Interviewer: The target is an antibiotic biosynthesis monooxygenase from Herpetosiphonaceae.

Target sequence: MVVRLVRLKFAPEHVAEFLAFYAECEPTIRHQEGCLALSLLRETGDPTAFATWSTWESGRDLQRYRRSEFFRGFWPRVKSLLREPADAVSYDALTGDAIPDFHPQPTHGAQLTPLEVE

Starting binder: NKKEKEEDEKIFRALIKIINKIRKEIKKAAKKGKLNEKVIEKIHDKAYEQFEELAIENNMSPSQYNKYDDILMDVVNDMIYAGMEEQKRKKQ

Predicted starting complex, target first:
């Protein structure tokens, strides 16, 4: 199981465009073969700095995604919005908590939607 | 850390040689109208076979491996995209 962290820093004027574009693309990334989890993170204290955190069944699945026709259209668009080159690293998961739990947990009197992650 | 810089530059020059070989293959396939997803997969496999050999021969650190893996993937994807666009314009 492989975890990939990609750090993305945008020019302030491009943040809204990135967030809109990522929201359009996120389901396609999440449904890639072998994608187990996908999160978009914003750096605390810097509204222009983000990261994607993704978990893959294997390094082969991650590499297949990065070779895909989808990625060839997706990544250049994201790169065009960055203020500096992206920084990426992949990790082998050594412990069982590498997969974020995205299943909504019932709250008292309400069902959590996918967008209401606590 | 002058020694790491010199080794890193040597590795980068070798990576450029891999990229140039892959560029020639992409251009040849695109010129023949044969740059399709099946051929693209083989091109990626060949690129990474050569890269893995380079990584072993030079005892790449994890930091070097991750850096050069990302560079290789980005450049190969850009070359494939360009080859496919050229192939489309020549009219299939």
């Amino acid at each position: 199981m492989v975890v990939r962290l990609v750090r993305l820093k945008f020019a302030p004027e491009h943040v809204a465009e990135f967030l809109a574009f990522y929201a359009e693309c996120e389901p396609t990334i999440r449904h890639q073969e072998g994608c187990l989890a996908l999160s978009l993170l914003r750096e605390t204290g810097d509204p222009t700095a983000f990261a994607t955190w993704s978990t893959w069944e294997s390094g082969r699945d991650l590499q297949r995604y990065r070779r895909s026709e989808f990625f060839r259209g997706f990544w250049p668009r994201v790169k065009s919005l960055l203020r500096e080159p992206a920084d990426a690293v992949s990790y082998d998961a050594l412990t069982g908590d590498a997969i974020p739990d995205f299943h909504p947990q019932p709250t008292h009197g309400a069902q959590l939607t996918p967008l209401e992650v606590e | 850390n002058k020694k790491e810089k010199e080794e890193d530059e040597k590795i980068f020059r070798a990576l450029i040689k891999i990229i140039n070989k892959i560029r020639k293959e992409i251009k040849k396939a695109a010129k023949k109208g044969k740059l399709n997803e099946k051929v693209i997969e083989k091109i990626h496999d060949k690129a990474y076979e050569q890269f893995e050999e380079l990584a072993i021969e030079n005892n790449m650190s994890p930091s070097q491996y991750n850096k050069y893996d990302d560079i290789l993937m980005d450049v190969v994807n850009d070359m494939i995209y360009a080859g496919m666009e050229e192939q489309k314009r020549k009219k299939q």

Designer: All structures and binding effects here are computational predictions, not laboratory measurements.

Interviewer: My colleague thinks Asn77Gly weakens binding. Does it?

Designer: Yes, greatly, the prediction says. Asn77, in the binder's third helix, hydrogen-bonds to the backbone of target Arg66 and rests against target Arg72. Glycine has no side chain for either job and tends to destabilize helices, which may be why no reliable complex emerges.

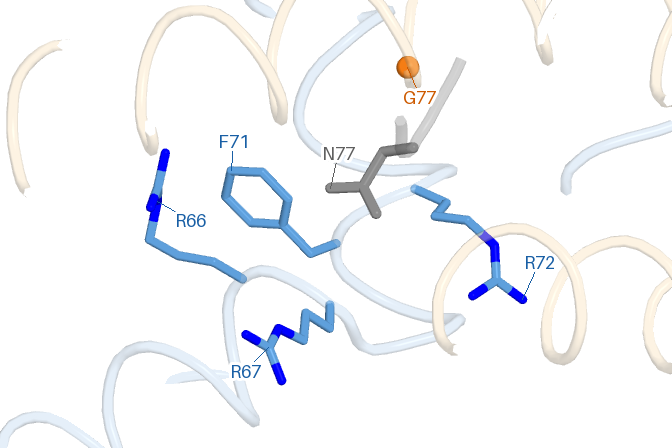
Asn77Gly near target Arg66, Arg67, Phe71 and Arg72, with the old side chain gray, the new one orange and target residues blue. Here and below, any dashes link polar atoms that lie close in one sampled model; some don't hold up in repeat predictions, and the text doesn't count them.

Interviewer: What does Asn66Met do to the strength of the complex?

Designer: It is predicted to weaken it. Binder Asn66, also in the third helix, has no lasting target contact, yet methionine leaves the binder's placement uncertain. The contacts don't explain this.

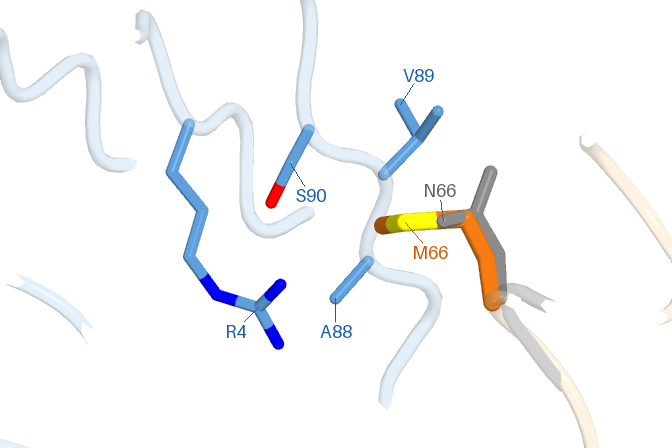
Asn66Met laid onto the earlier pose, near target Arg4, Ala88, Val89 and Ser90.

Interviewer: Would Glu37Gln/Tyr48Trp/Asp74Tyr lose grip on the target?

Designer: Yes, its predicted grip loosens sharply, with no dependable docking. Glu37, in the binder's second helix, forms a salt bridge with target Arg72, though it lies near the like-charged target Glu69. Binder Tyr48 grazes target Arg67, and binder Asp74 grazes target Trp75 and Lys79. Removing two acids may suit this positively charged site poorly, but no edit can be singled out.

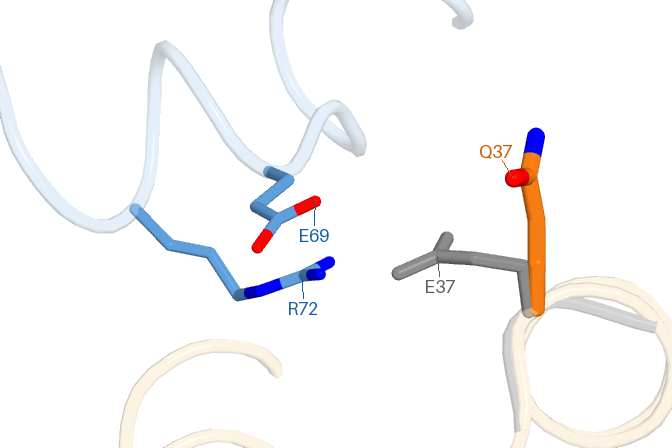
Glu37Gln laid onto the earlier pose, near target Glu69 and Arg72.

Interviewer: After Ala29Glu/His44Trp/Met84Leu, is binding more or less avid?

Designer: More avid, as modelled, so this becomes the parent sequence. In the binder's second helix, Trp44 lies against target Arg67 as histidine did, and its broader ring may support the arginine better. Binder position 29 stays clear of the target, position 84 still only brushes target Arg72, and binder Asp74 gains a salt bridge to target Arg66. Credit belongs to the edits as a set.

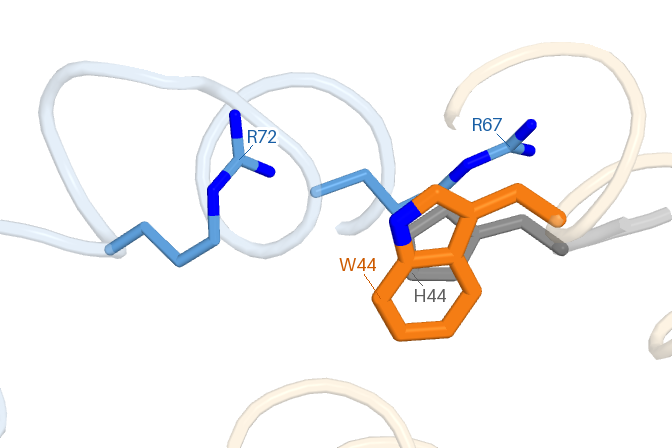
His44Trp near target Arg67 and Arg72.

Interviewer: My colleague expects Ile40Tyr/Trp44Tyr/Met73Asp to bind more poorly than the parent sequence. Do you agree?

Designer: Yes, predicted binding falls steeply, and no convincing arrangement is found. Binder Ile40 touches target Arg72, Trp44 touches target Arg67, and Met73 lies across target Gln63, Arg66 and Arg67. Aspartate offers a complementary charge but little nonpolar surface, so lost packing is plausible, though either tyrosine could also be responsible.

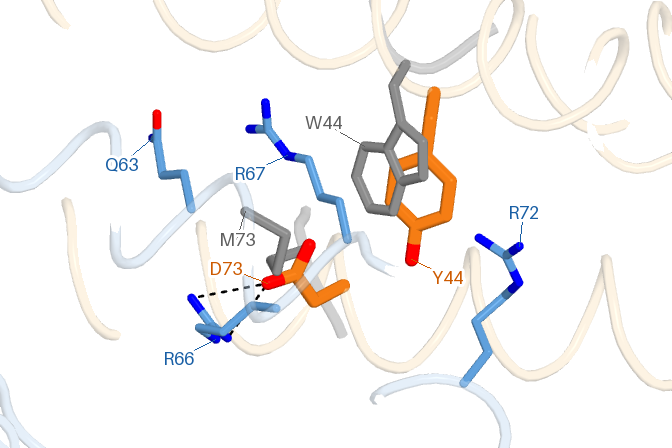
Met73Asp and Trp44Tyr near target Gln63, Arg66, Arg67 and Arg72.

Interviewer: How does Asp70Asn/Asn77Gln affect the complex?

Designer: It strengthens the modelled complex, and both edits join the parent sequence. Binder position 70 trades salt bridges with target Arg4 and Arg66 for hydrogen bonds to both, plus one to the target's Ala88 backbone. Binder Asn77 bonded to the target backbone only at Arg66; the longer glutamine reaches it at Arg66, Arg67 and Ser68, and also bonds to target Arg72. Binder Asn66 now engages target Ala88 and Val89. This richer network probably outweighs some packing lost elsewhere.

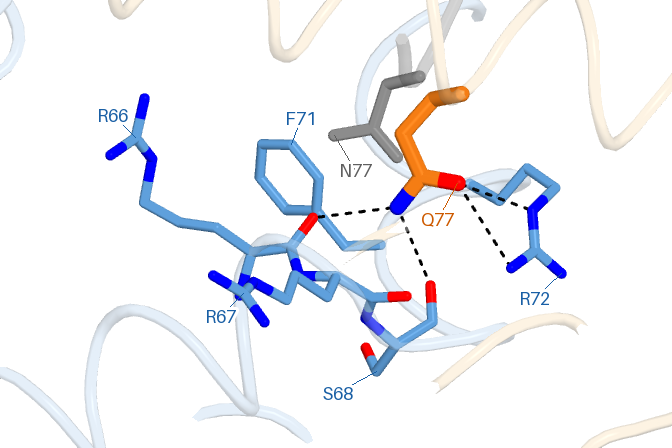
Asn77Gln near target Arg66, Arg67, Ser68, Phe71 and Arg72.

Interviewer: Would Tyr48Glu/Lys91Gln loosen the binder's hold?

Designer: No, the computed hold tightens, and this is the new parent sequence. Binder Tyr48 only skimmed target Gln63 and Arg67, whereas glutamate leans on Arg67 and forms a salt bridge with it. Binder Glu41 pairs with that arginine too, although Met73 loses touch with it. Binder position 91 has no stable contact either way, so Glu48 is the likelier contributor, though it is not isolated.

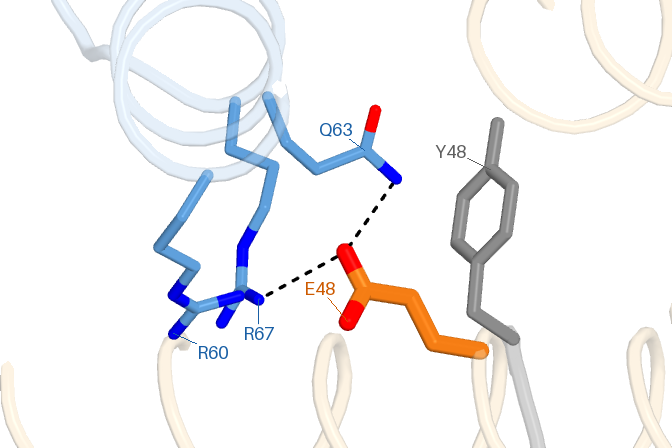
Tyr48Glu near target Arg60, Gln63 and Arg67.

Interviewer: Does Gln77Asp make binding more or less avid?

Designer: Far less avid, by prediction, with no trustworthy binding position. Glutamine's amide can donate hydrogen bonds to the target's backbone carbonyls around Arg66 to Ser68. Aspartate is shorter and cannot donate, so its charge probably sits badly there despite the nearby arginines.

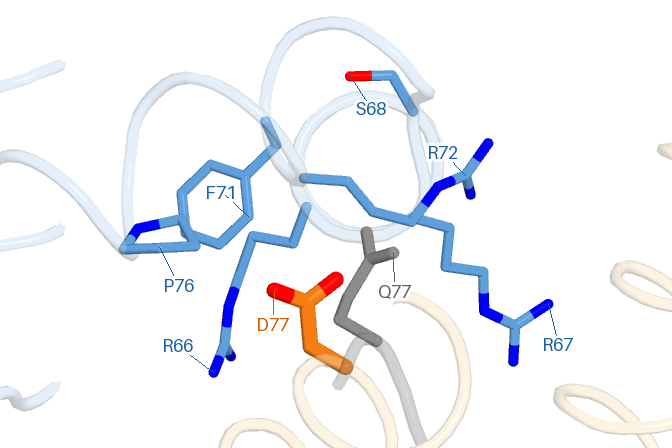
Gln77Asp near target Arg66, Arg67, Ser68, Phe71, Arg72 and Pro76.

Interviewer: Is my colleague justified in thinking Gln77Asn binds more poorly?

Designer: Yes, it is predicted to be weaker. Asparagine keeps the amide but apparently lacks the reach: it retains the bond to target Arg66's backbone and touches Arg72, losing glutamine's other hydrogen bonds. Binder Tyr81 also leaves target Arg72, while binder Glu37 gains a salt bridge to it.

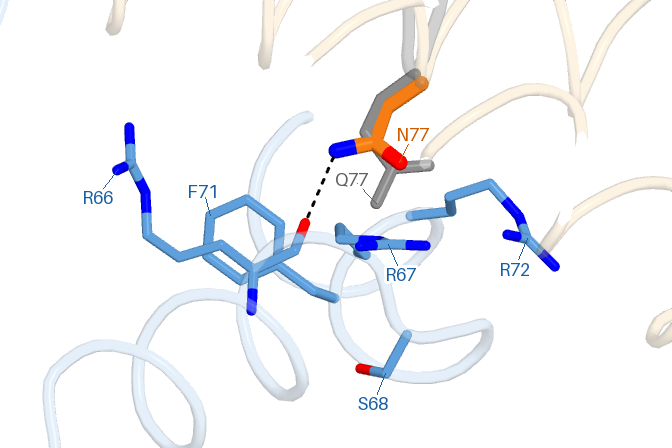
Gln77Asn near target Arg66, Arg67, Ser68, Phe71 and Arg72.

Interviewer: What does Ile80Val do to binding strength?

Designer: It lowers it in the prediction. Both side chains meet target Arg72 from the binder's third helix, so the contacts offer no clear explanation. Valine, a carbon smaller, may cover the arginine less well.

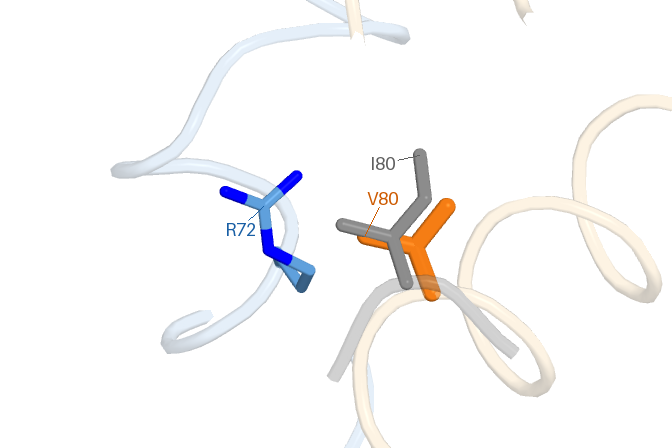
Ile80Val near target Arg72.

Interviewer: Would a Met73Tyr variant lose grip?

Designer: No, its grip is expected to tighten, and it becomes the parent sequence. Binder Met73 touches only target Arg66 at this stage, while tyrosine spans target Gln63, Arg66 and Arg67. A broad aromatic ring probably suits those long side chains, and here the gain belongs to a single edit.

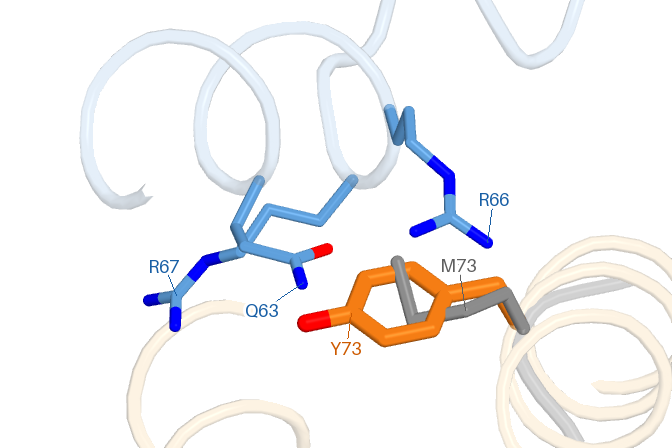
Met73Tyr near target Gln63, Arg66 and Arg67.

Interviewer: With Glu41Asp/Tyr73Val/Tyr81Glu, does avidity rise or fall?

Designer: Modelled avidity falls. Binder positions 41 and 45 both lose their salt bridges to target Arg67, and Val73 reaches only target Arg66. Binder Glu81 keeps tyrosine's contact with target Arg72 and adds a salt bridge, which apparently cannot offset the losses.

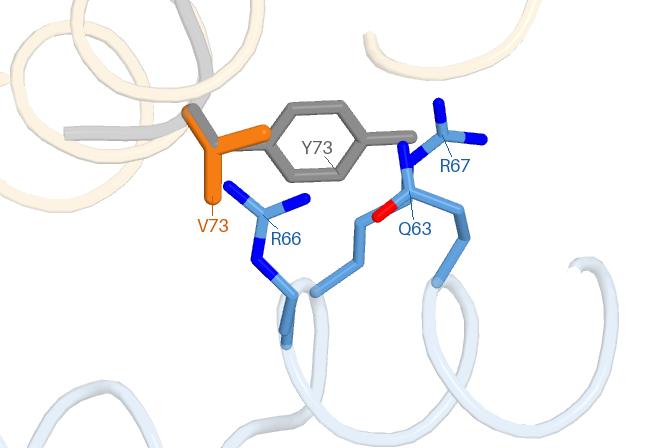
Tyr73Val near target Gln63, Arg66 and Arg67.

Interviewer: My colleague suspects Arg23Glu/Lys27Val weakens binding. What is your opinion?

Designer: The prediction agrees, and the drop is large, leaving the complex poorly defined. Both positions lie in the binder's first helix and have no regular target contact, so the interface doesn't account for it. An effect on the binder's own fold is one guess.

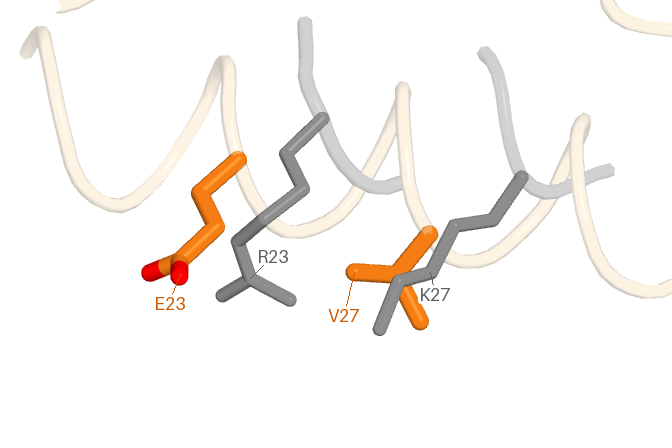
Arg23Glu and Lys27Val, with no target residue close enough to draw.

Interviewer: What is the effect of Glu41Asp/Gln77Asn/Ile80Val?

Designer: Nothing notable is predicted, so the parent sequence stays. Binder Asp41 holds the salt bridge to target Arg67 this time, and Val80 still meets target Arg72. Asn77 again makes fewer hydrogen bonds, and binder Trp44, Tyr73 and Tyr81 lose contacts, while Glu37 pairs with target Arg72. Two of these edits hurt singly, before Tyr73 arrived, so their cost seems to depend on context.

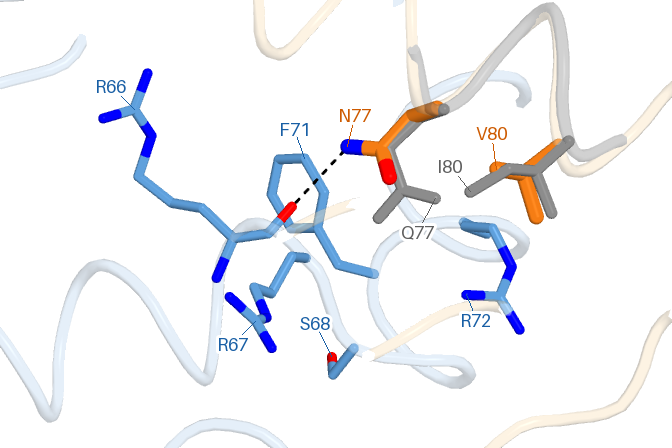
Gln77Asn and Ile80Val near target Arg66, Arg67, Ser68, Phe71 and Arg72.

Interviewer: Would Arg13Lys/Tyr73Val/Tyr81Glu slacken the grip?

Designer: Yes, severely, as computed. Binder position 13 stays away from the target. Val73 again gives up target Gln63 and Arg67, and Glu81 touches target Arg72 without a salt bridge. Binder Asp69 gains a hydrogen bond to target Gln63, but Glu41 loses its pairing with target Arg67. Both variants with Val73 suffer, though neither isolates it.

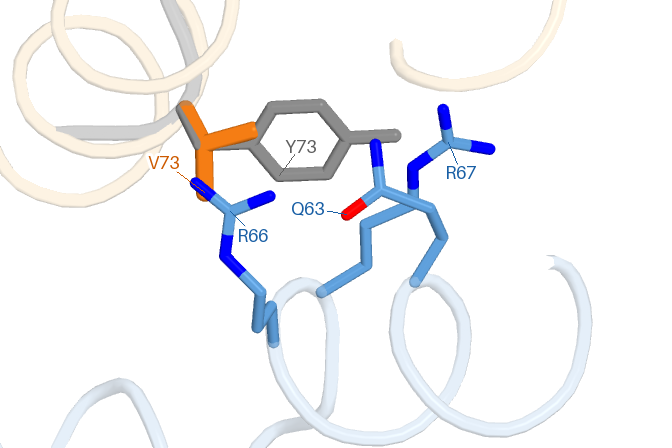
Tyr73Val near target Gln63, Arg66 and Arg67.

Interviewer: After Gln77Asn/Tyr81Glu, is binding more or less avid?

Designer: Apparently neither; predicted binding is about level, and the parent sequence stands. Binder Glu81 and Glu37 form salt bridges with target Arg72, perhaps balancing Asn77's sparser bonding and the contacts that Trp44 and Tyr73 lose with target Arg67. Since Glu81 is tolerated here, suspicion for the earlier losses shifts toward Val73.

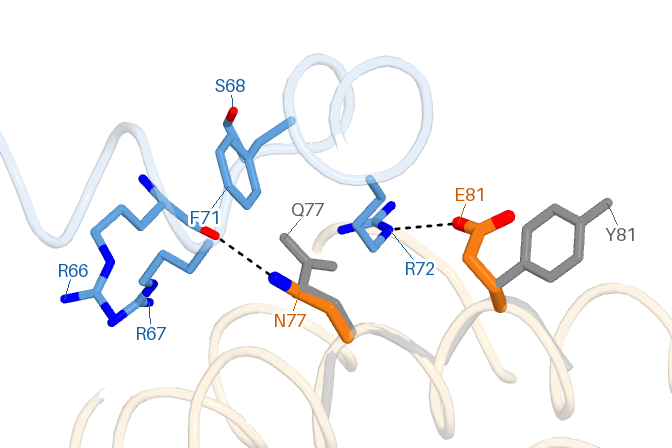
Gln77Asn and Tyr81Glu near target Arg66, Arg67, Ser68, Phe71 and Arg72.

Interviewer: Which design comes out best?

Designer: The one carrying Ala29Glu/His44Trp/Tyr48Glu/Asp70Asn/Met73Tyr/Asn77Gln/Met84Leu/Lys91Gln. It is predicted to bind far better than the start, with a confidently modelled interface.

Final binder: NKKEKEEDEKIFRALIKIINKIRKEIKKEAKKGKLNEKVIEKIWDKAEEQFEELAIENNMSPSQYNKYDNILYDVVQDMIYAGLEEQKRKQQ

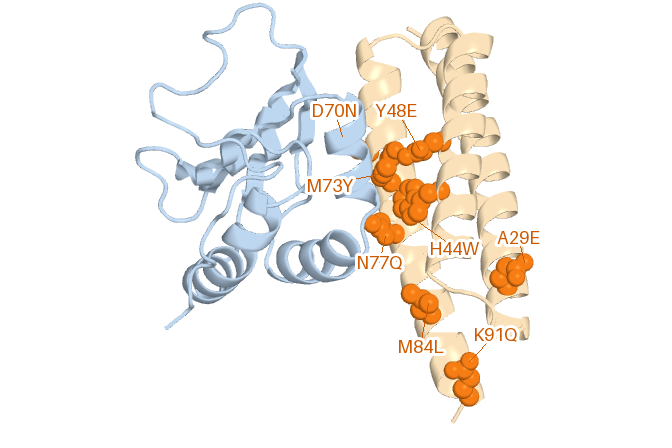
The final complex, with the target pale blue, the binder pale orange and side chains that differ from the start as orange spheres.

Interviewer: What does this target want from a binder?

Designer: The predictions favor meeting its arginine-rich surface with acids, amides and broad rings. Binder Glu41, Asp45 and Glu48 pair with target Arg67, and Glu48 also reaches target Arg60. Binder Asp69 pairs with target Arg66, and binder Asp74 and Asp78 with target Lys79. Aromatic side chains at binder positions 44 and 73 cover target Arg67, while binder Ile80 and Tyr81 flank target Arg72.

Where the target offers backbone, amides are favored: binder Asn66 and Asn70 at target Ala88, and Gln77 along target Arg66 to Ser68, with asparagine at 77 tolerated in some combinations. The predictions argue against glycine or aspartate at binder position 77, methionine at 66 and probably small side chains at 73. They also caution against assuming that residues away from the interface, such as binder Arg23 and Lys27, can be changed freely.